A phenylalanine on a helix of PXO1-73, flanked by charged side chains, was the most distinctive residue of the site where a 121-residue nanobody (VHH) was modelled. Every structure and binding effect described here was predicted by computation, not measured.

Target sequence: MLLLQMILNILLGDPHERQFEIRENIQLLSEQRAFNDLIERYGRSFLLNFRIRRFIGKHDARSLIHNPAKLQHFCEELECMIRKRRFFI

Starting nanobody, numbered sequentially rather than by an antibody scheme: QVQLVESGGALVQPGGSLRLSCAASGFTFSDNDMRWYRQAPGKEREWVAGISGGGGYTKYEDSVKGRFTISRDDARNTVYLQMNSLKPEDTAVYYCAKTDFIDSVIFKTYWGQGTQVTVSS

Structure prediction before any mutation:
């Protein structure tokens, strides 16, 4: 089990590190008006969705907070994902 | 009651080093991510570095990566920021912070009072 878990961590990444990265990304994004507008419009429960969390975790929020065009595109794609899942939550 | 108290800020010359400390109380320190922020005059507070509960993972703002190191001592309930190769643009009030997450959503962020770092010749 430990060896298999080590192999999975190498291939897929450490799930504890992934959750830390998601928490850091959400912290940084929560400081941005464009992201907060989504929270105001849709509530914050979309952050519990696995696919949305994976999308957030695949991005580098450090890069996004310093690039308004990239942040805007990120938030537009995120809004699309939120709207597609609204009827299933 | 959550309390965060920063110390170690000073006036240093460019290229110098400082170690900041943040003494924490009022929560289970080892279970909590800790973060450093800074605020330069006339600017918004910006994130600098983060460290996971237990200390296994760290993350840095690009402008400080390789120069700053975040660490923690869970026995002393203290988070540190070792700052090397300091530049004038590092001049700021430095804050440590703790964020409570409920169901992976930010509930509340707690801040210290800050410690002044000034990098000037």

That phenylalanine, target Phe20, lay against binder Asp33, Ser52 and Tyr57. In CDR1, Asp33 and Arg35 formed salt bridges with target Arg23 and Glu24, respectively. CDR3 reached target Arg23, Gln27, Arg44 and Leu47, while the framework extended the interface to target Glu31, Arg62 and His66. Each variant was made from the best design so far, called the parent, and all mutations were in the binder.

## Variant 1

Arg35→Glu + Ile106→Leu gave a large predicted loss. Binder Arg35 had paired with target Glu24 and rested against Gln27, whereas binder Ile106 only grazed target Arg44. No reliable pose emerged. Setting one carboxylate opposite another was the likeliest cause, although the mutations were not separated.

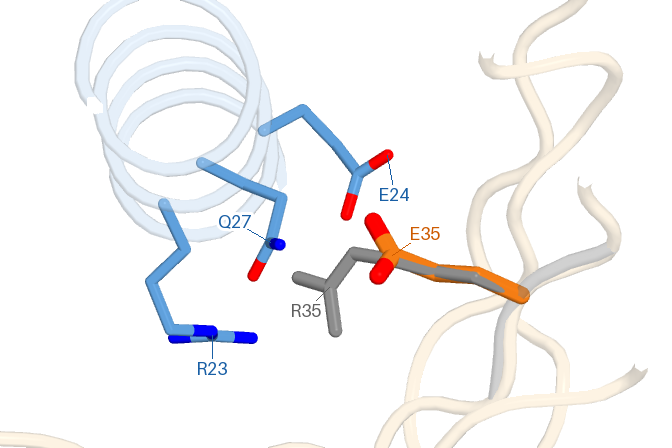
Arg35→Glu overlaid on the parent's pose, with the old side chain gray, the new one orange, and target Arg23, Glu24 and Gln27 blue. Only one of the repeated predictions is pictured each time, with dashes for its possible hydrogen bonds; the description keeps to bonds found in a majority of the models.

## Variant 2

Gly50→Phe + Asp103→Tyr made the nanobody far less likely to bind, by the model. Gly50 in CDR2 had just reached target Phe20 and Glu24, and Asp103 in CDR3 had brushed target Leu48. The variant could not be placed with confidence. A glycine with little contact may still have little room, so crowding was one possible explanation.

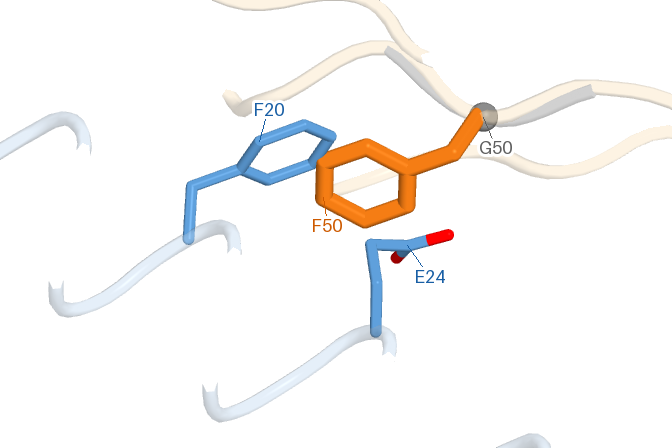
Gly50→Phe overlaid on the parent's pose, beside target Phe20 and Glu24.

## Variant 3

Gly55→Lys + Thr99→Ser produced a predicted gain and became the parent. Position 55 in CDR2, previously without a steady partner, now formed a salt bridge with Asp14 in a target loop. In CDR3, serine kept threonine's hydrogen bond to target Gln27 but gave up its packing, and binder Arg35 gained a hydrogen bond to the same glutamine. Either mutation could have contributed.

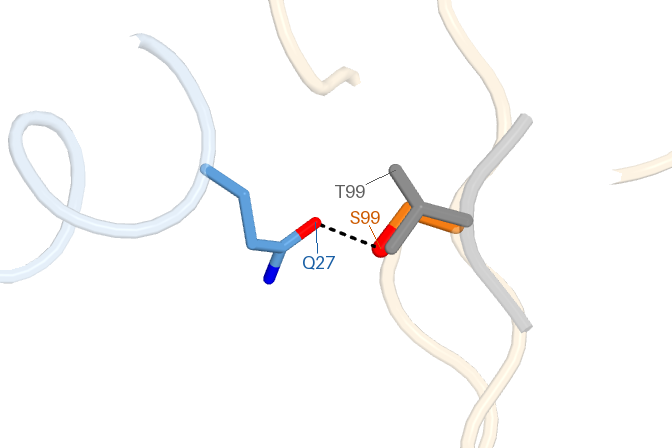
Thr99→Ser beside target Gln27.

## Variant 4

Arg35→Tyr + Lys55→Asn + Ser104→Glu was expected to reduce affinity sharply. The original side chains had supplied salt bridges to target Glu24 and Asp14 and a hydrogen bond to target Arg53. Neutral tyrosine and asparagine could not replace those positive charges, which may explain why no dependable pose was found.

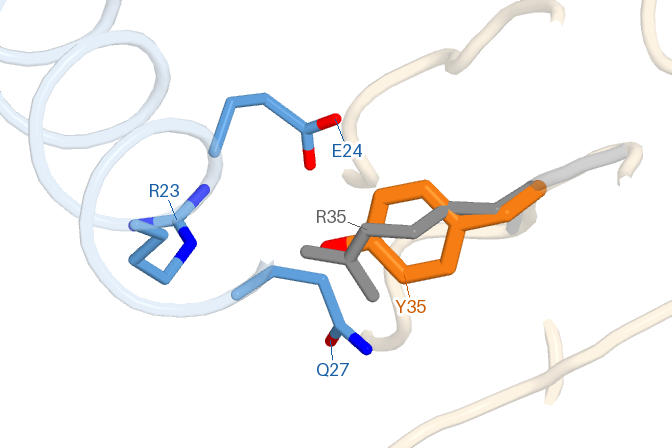
Arg35→Tyr overlaid on the parent's pose, with target Arg23, Glu24 and Gln27.

## Variant 5

With Asp33→Ser + Ile51→Leu + Ile102→Val came a large predicted loss, and the pose was uncertain. Binder Ile51 had scarcely met target Phe20, and binder Ile102 had no steady contact. Both swaps were conservative, so suspicion fell on position 33, where serine lacked the charge to pair with target Arg23.

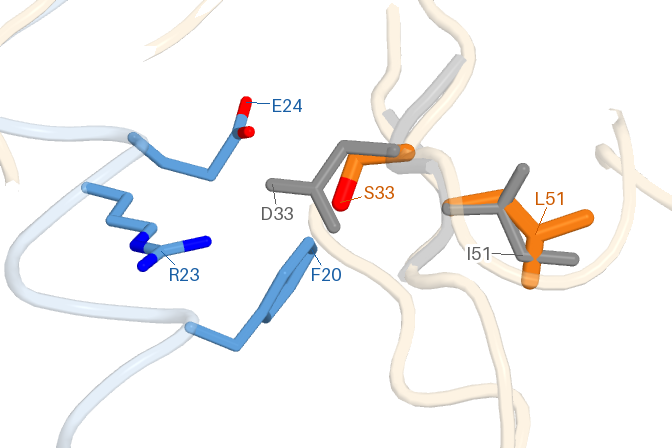
Asp33→Ser + Ile51→Leu near target Phe20, Arg23 and Glu24.

## Variant 6

Asp33→Ser + Ile106→Leu was much less likely to bind than the parent, by the model. Ser33 lost the salt bridge to target Arg23 and most of the contact with Phe20. Target Glu24 also lost its packing with binder Arg35 and its hydrogen bond to binder Trp47. Leu106 stayed against target Gln27 and added a backbone hydrogen bond to target Arg44, but new CDR3 contacts apparently could not offset the damage around CDR1.

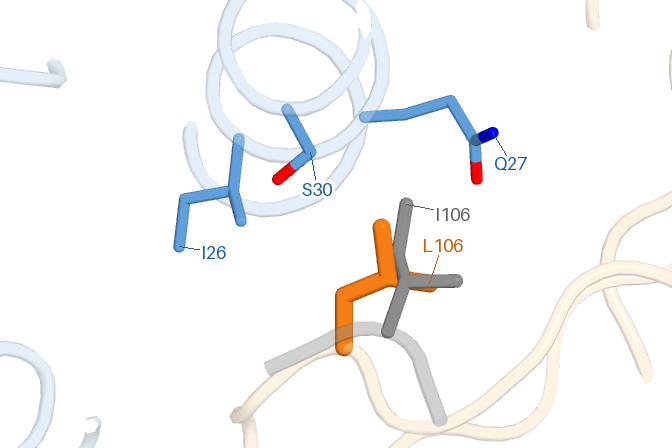
Ile106→Leu with target Ile26, Gln27 and Ser30.

## Variant 7

The CDR2 combination Gly50→Ala + Ser52→Phe + Tyr57→Asn brought a steep predicted loss. Binder Tyr57 had covered target Asp14, His16, Glu17 and Phe20 and hydrogen-bonded to Asp14. Asparagine was probably too small for that surface, while added bulk at 50 and 52 may have crowded target Phe20. No trustworthy pose was available to check either idea.

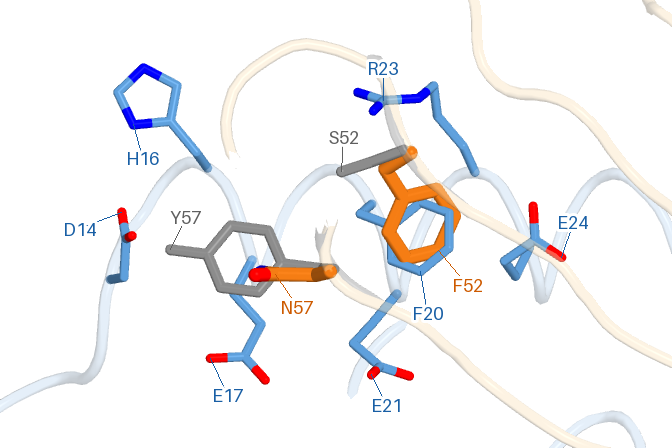
Tyr57→Asn + Ser52→Phe overlaid on the parent's pose, near target Asp14, His16, Glu17 and Phe20.

## Variant 8

Asp33→Glu + Ser99→Asp + Val105→Trp was expected to reduce affinity greatly, and the model settled on no clear pose. Glutamate lengthened the partner of target Arg23, aspartate put a charge beside target Gln27, and tryptophan replaced a compact side chain lying on target Arg44 and Leu47. Any of these could have spoiled the fit.

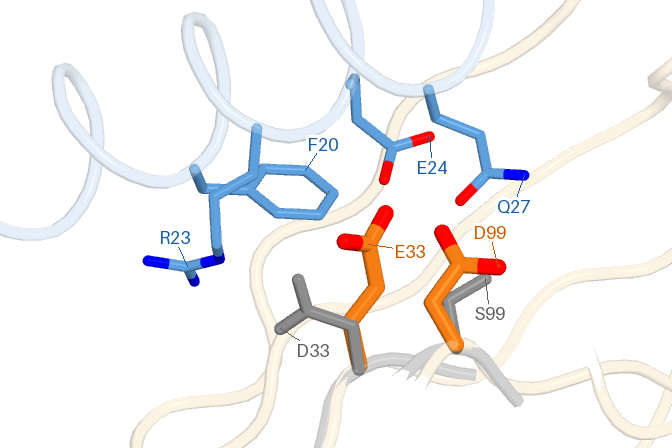
Asp33→Glu + Ser99→Asp overlaid on the parent's pose, with target Phe20, Arg23, Glu24 and Gln27.

## Variant 9

For Ser52→Lys + Asp103→Glu, the predicted loss was large. Binder Ser52 had sat against target Phe20, and binder Asp103 against target Leu48. The new contacts could not be assigned reliably. Both variants that enlarged position 52 fared badly, suggesting limited space there, though each carried other mutations.

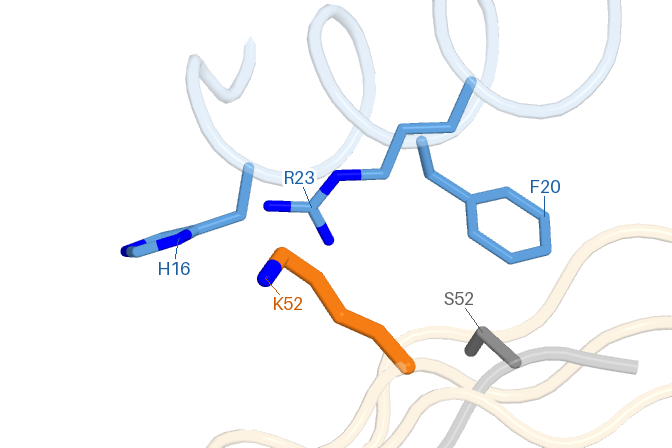
Ser52→Lys near target His16, Phe20 and Arg23.

## Variant 10

Tyr57→Phe + Ser99→Thr left predicted binding about the same, so the parent was kept. Phe57 lost the hydrogen bond to target Asp14 but covered the same surface, suggesting that the ring mattered more than its hydroxyl. Thr99 regained packing on target Gln27 as binder Arg35 lost its hydrogen bond there, and binder Ile106 added a backbone hydrogen bond to target Arg44.

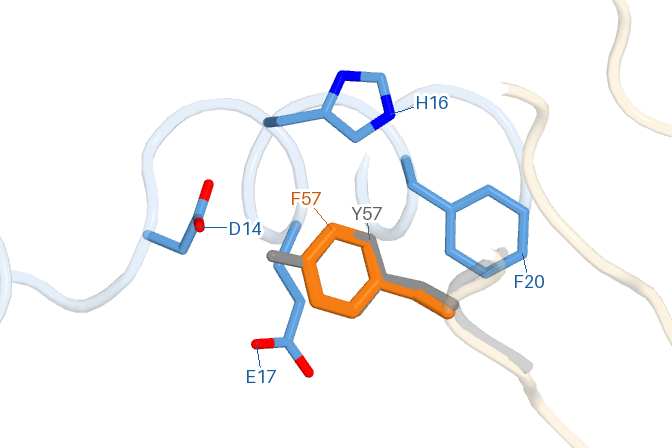
Tyr57→Phe with target Asp14, His16, Glu17 and Phe20.

## Variant 11

Ile102→Leu + Phe107→Pro made binding more likely, by the model, and both were carried forward. Phe107 had made no steady contact, but proline nestled against target Gln27 and Ser30. Position 102 stayed unengaged. Binder Phe101, Val105 and Ile106 gained packing on target Ile26, Leu48 and Ile39, respectively, although some contacts at binder positions 35, 103 and 104 lapsed. Proline's restricted backbone may have shaped CDR3 to suit this hydrophobic patch.

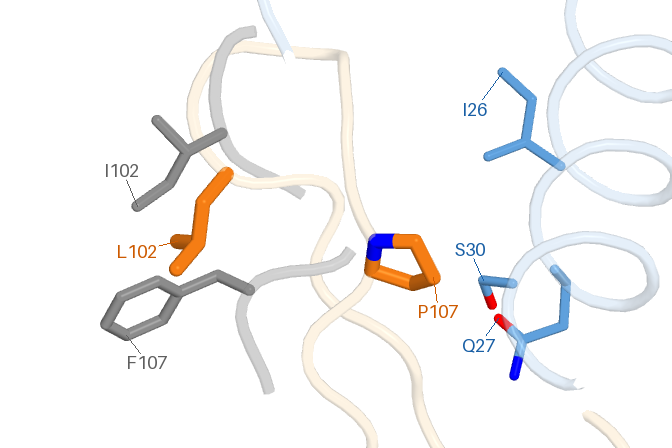
Phe107→Pro + Ile102→Leu, with the old binder overlaid on the new pose, near target Ile26, Gln27 and Ser30.

## Variant 12

Ser99→Thr + Pro107→Phe led to a predicted loss. Thr99 still hydrogen-bonded to target Gln27, but Phe107 disengaged, and binder Ile106 came away from target Ile39, Arg44 and Leu47. Because threonine had been tolerated in variant 10, removal of the proline was the more plausible cause.

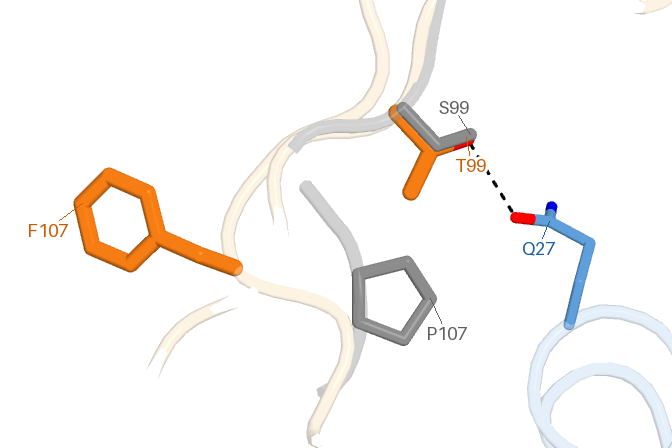
Pro107→Phe + Ser99→Thr, with the old binder overlaid on the new pose, beside target Gln27.

## Variant 13

Arg35→His + Thr109→Gln was far less likely to bind, by the model. The nanobody adopted a different pose, in which His35 hydrogen-bonded to target Ser45 and lay against Phe87. Gln109 lost threonine's hydrogen bond to target Gln27. Histidine, shorter than arginine and mostly neutral, probably could not hold target Glu24, consistent with the glutamate and tyrosine variants.

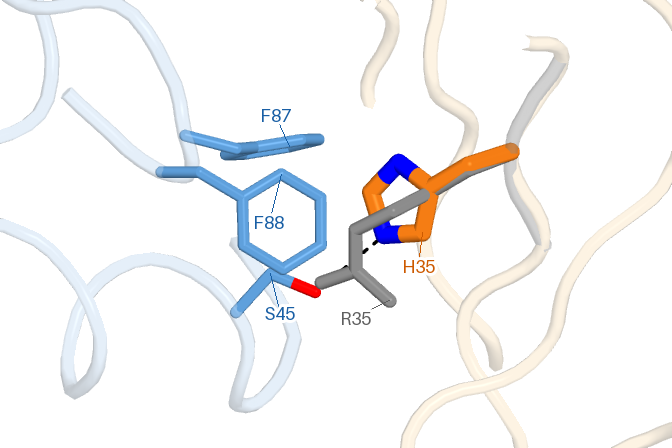
Arg35→His, with the old binder overlaid on the new pose, near target Ser45, Phe87 and Phe88.

## Variant 14

Thr58→Glu + Thr109→His was expected to reduce affinity. Position 58 in CDR2 only skimmed target Phe20 with either side chain, but His109 gave up the hydrogen bond to target Gln27. Binder Arg35, Tyr37 and Trp47 also lost contacts with target Glu24 or Glu31, perhaps because the larger ring disturbed how the helix was seated.

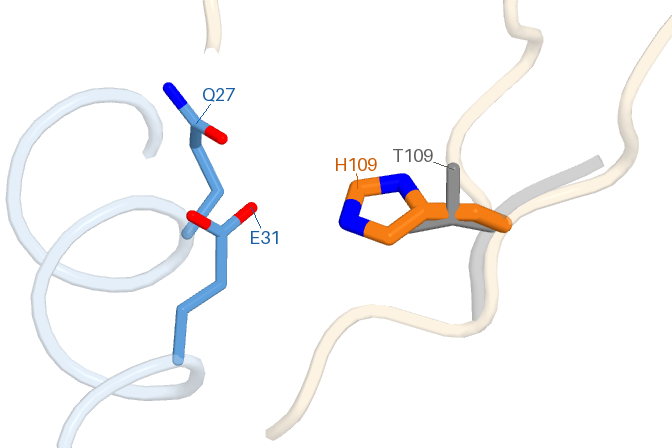
Thr109→His beside target Gln27 and Glu31.

## Variant 15

Asp33→Val + Ser104→Asp resulted in a predicted loss. Valine kept the packing on target Phe20 but could not pair with Arg23, and position 104 lost a backbone hydrogen bond to target Arg53. The retained packing might explain why this setback was milder than those with Ser33, although the accompanying mutations differed.

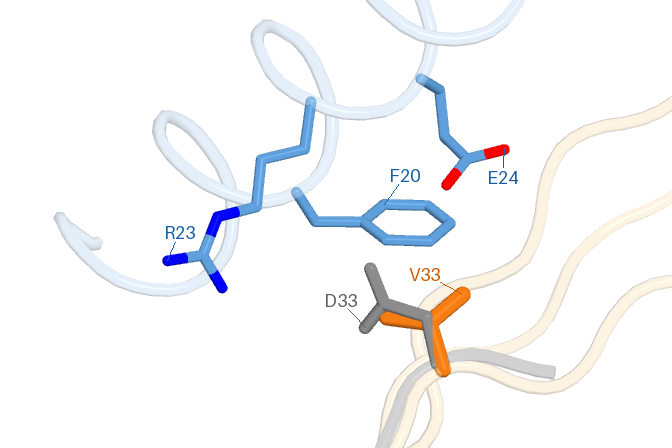
Asp33→Val with target Phe20, Arg23 and Glu24.

## Variant 16

Lys55→Gly + Ser104→Val + Pro107→Phe was expected to reduce affinity severely. Glycine removed the salt bridge to target Asp14, and Val104 exchanged a backbone hydrogen bond to target Arg53 for packing on Leu48. Phe107 made only glancing contacts, while binder Ile106 left target Ile39 and Leu47, as in variant 12. Loosening CDR2 and CDR3 together may have compounded the cost.

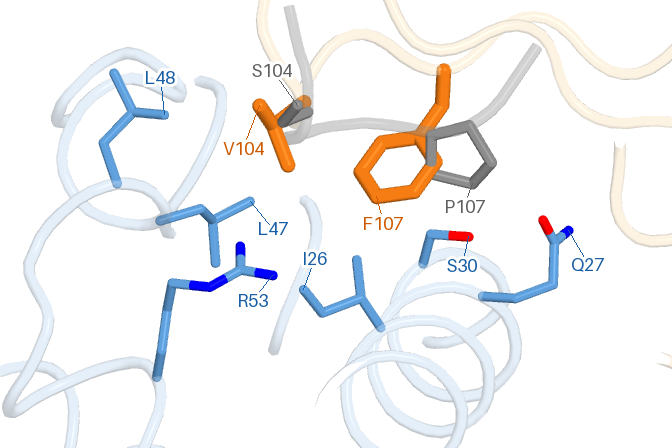
Pro107→Phe + Ser104→Val near target Gln27, Ser30, Leu48 and Arg53.

## Variant 17

Phe101→Trp + Ser104→Gly + Ile106→Leu was expected to enhance affinity and replaced the parent. Trp101 laid a larger ring on the same target residues, Arg23 and Ile26. Gly104 gave up the bond to target Arg53, Leu106 held target Ile39 and Arg44 but not Leu47, and binder Leu102 now reached target Arg44. These contacts did not clearly explain the gain, though broader aromatic coverage or an easier turn at glycine may have helped. Leu106 now looked unlikely to have driven the losses in variants 1 and 6.

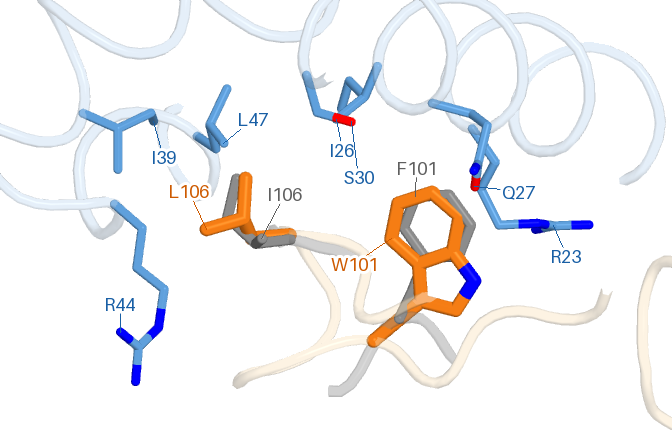
Ile106→Leu + Phe101→Trp with target Arg23, Ile26, Ile39, Arg44 and Leu47.

## The resulting design

Variant 17 was the best overall and, by the model, far more likely to bind than the starting nanobody. It carried Gly55→Lys + Thr99→Ser + Phe101→Trp + Ile102→Leu + Ser104→Gly + Ile106→Leu + Phe107→Pro.

Final sequence: QVQLVESGGALVQPGGSLRLSCAASGFTFSDNDMRWYRQAPGKEREWVAGISGGKGYTKYEDSVKGRFTISRDDARNTVYLQMNSLKPEDTAVYYCAKSDWLDGVLPKTYWGQGTQVTVSS

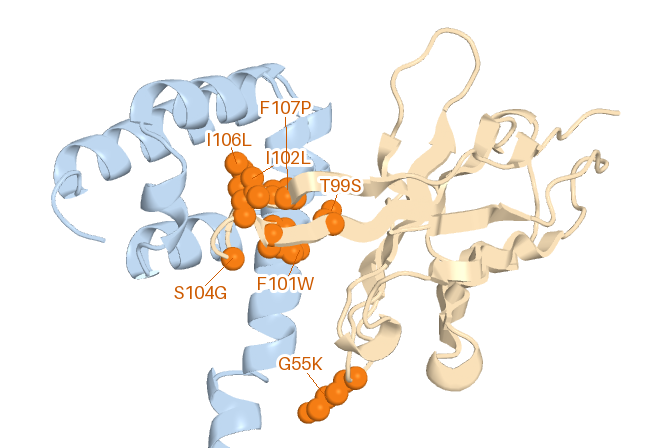
The final complex, with the target pale blue, the binder pale orange, and side chains that differ from the start as orange spheres.

The predictions favored a binder that matched the target helix charge for charge, with Asp33 opposite target Arg23 and Arg35 opposite target Glu24. Every variant that altered either fared worse, although no mutation was tested alone. Around target Phe20, they favored small residues at binder positions 50 and 52 and an aromatic ring at 57, with Lys55 reaching target Asp14. Target Gln27 was well served by the hydroxyl side chains of binder Tyr37, Thr109 and serine or threonine at 99.

In CDR3, the preferred combination was a large aromatic at 101, aliphatic side chains at 102, 105 and 106 against the surface around target Ile39, Arg44 and Leu47, and proline at 107. The predictions argued against removing the CDR1 charges, adding bulk beside target Phe20, replacing binder Thr109 with a larger polar residue, or returning phenylalanine to binder position 107.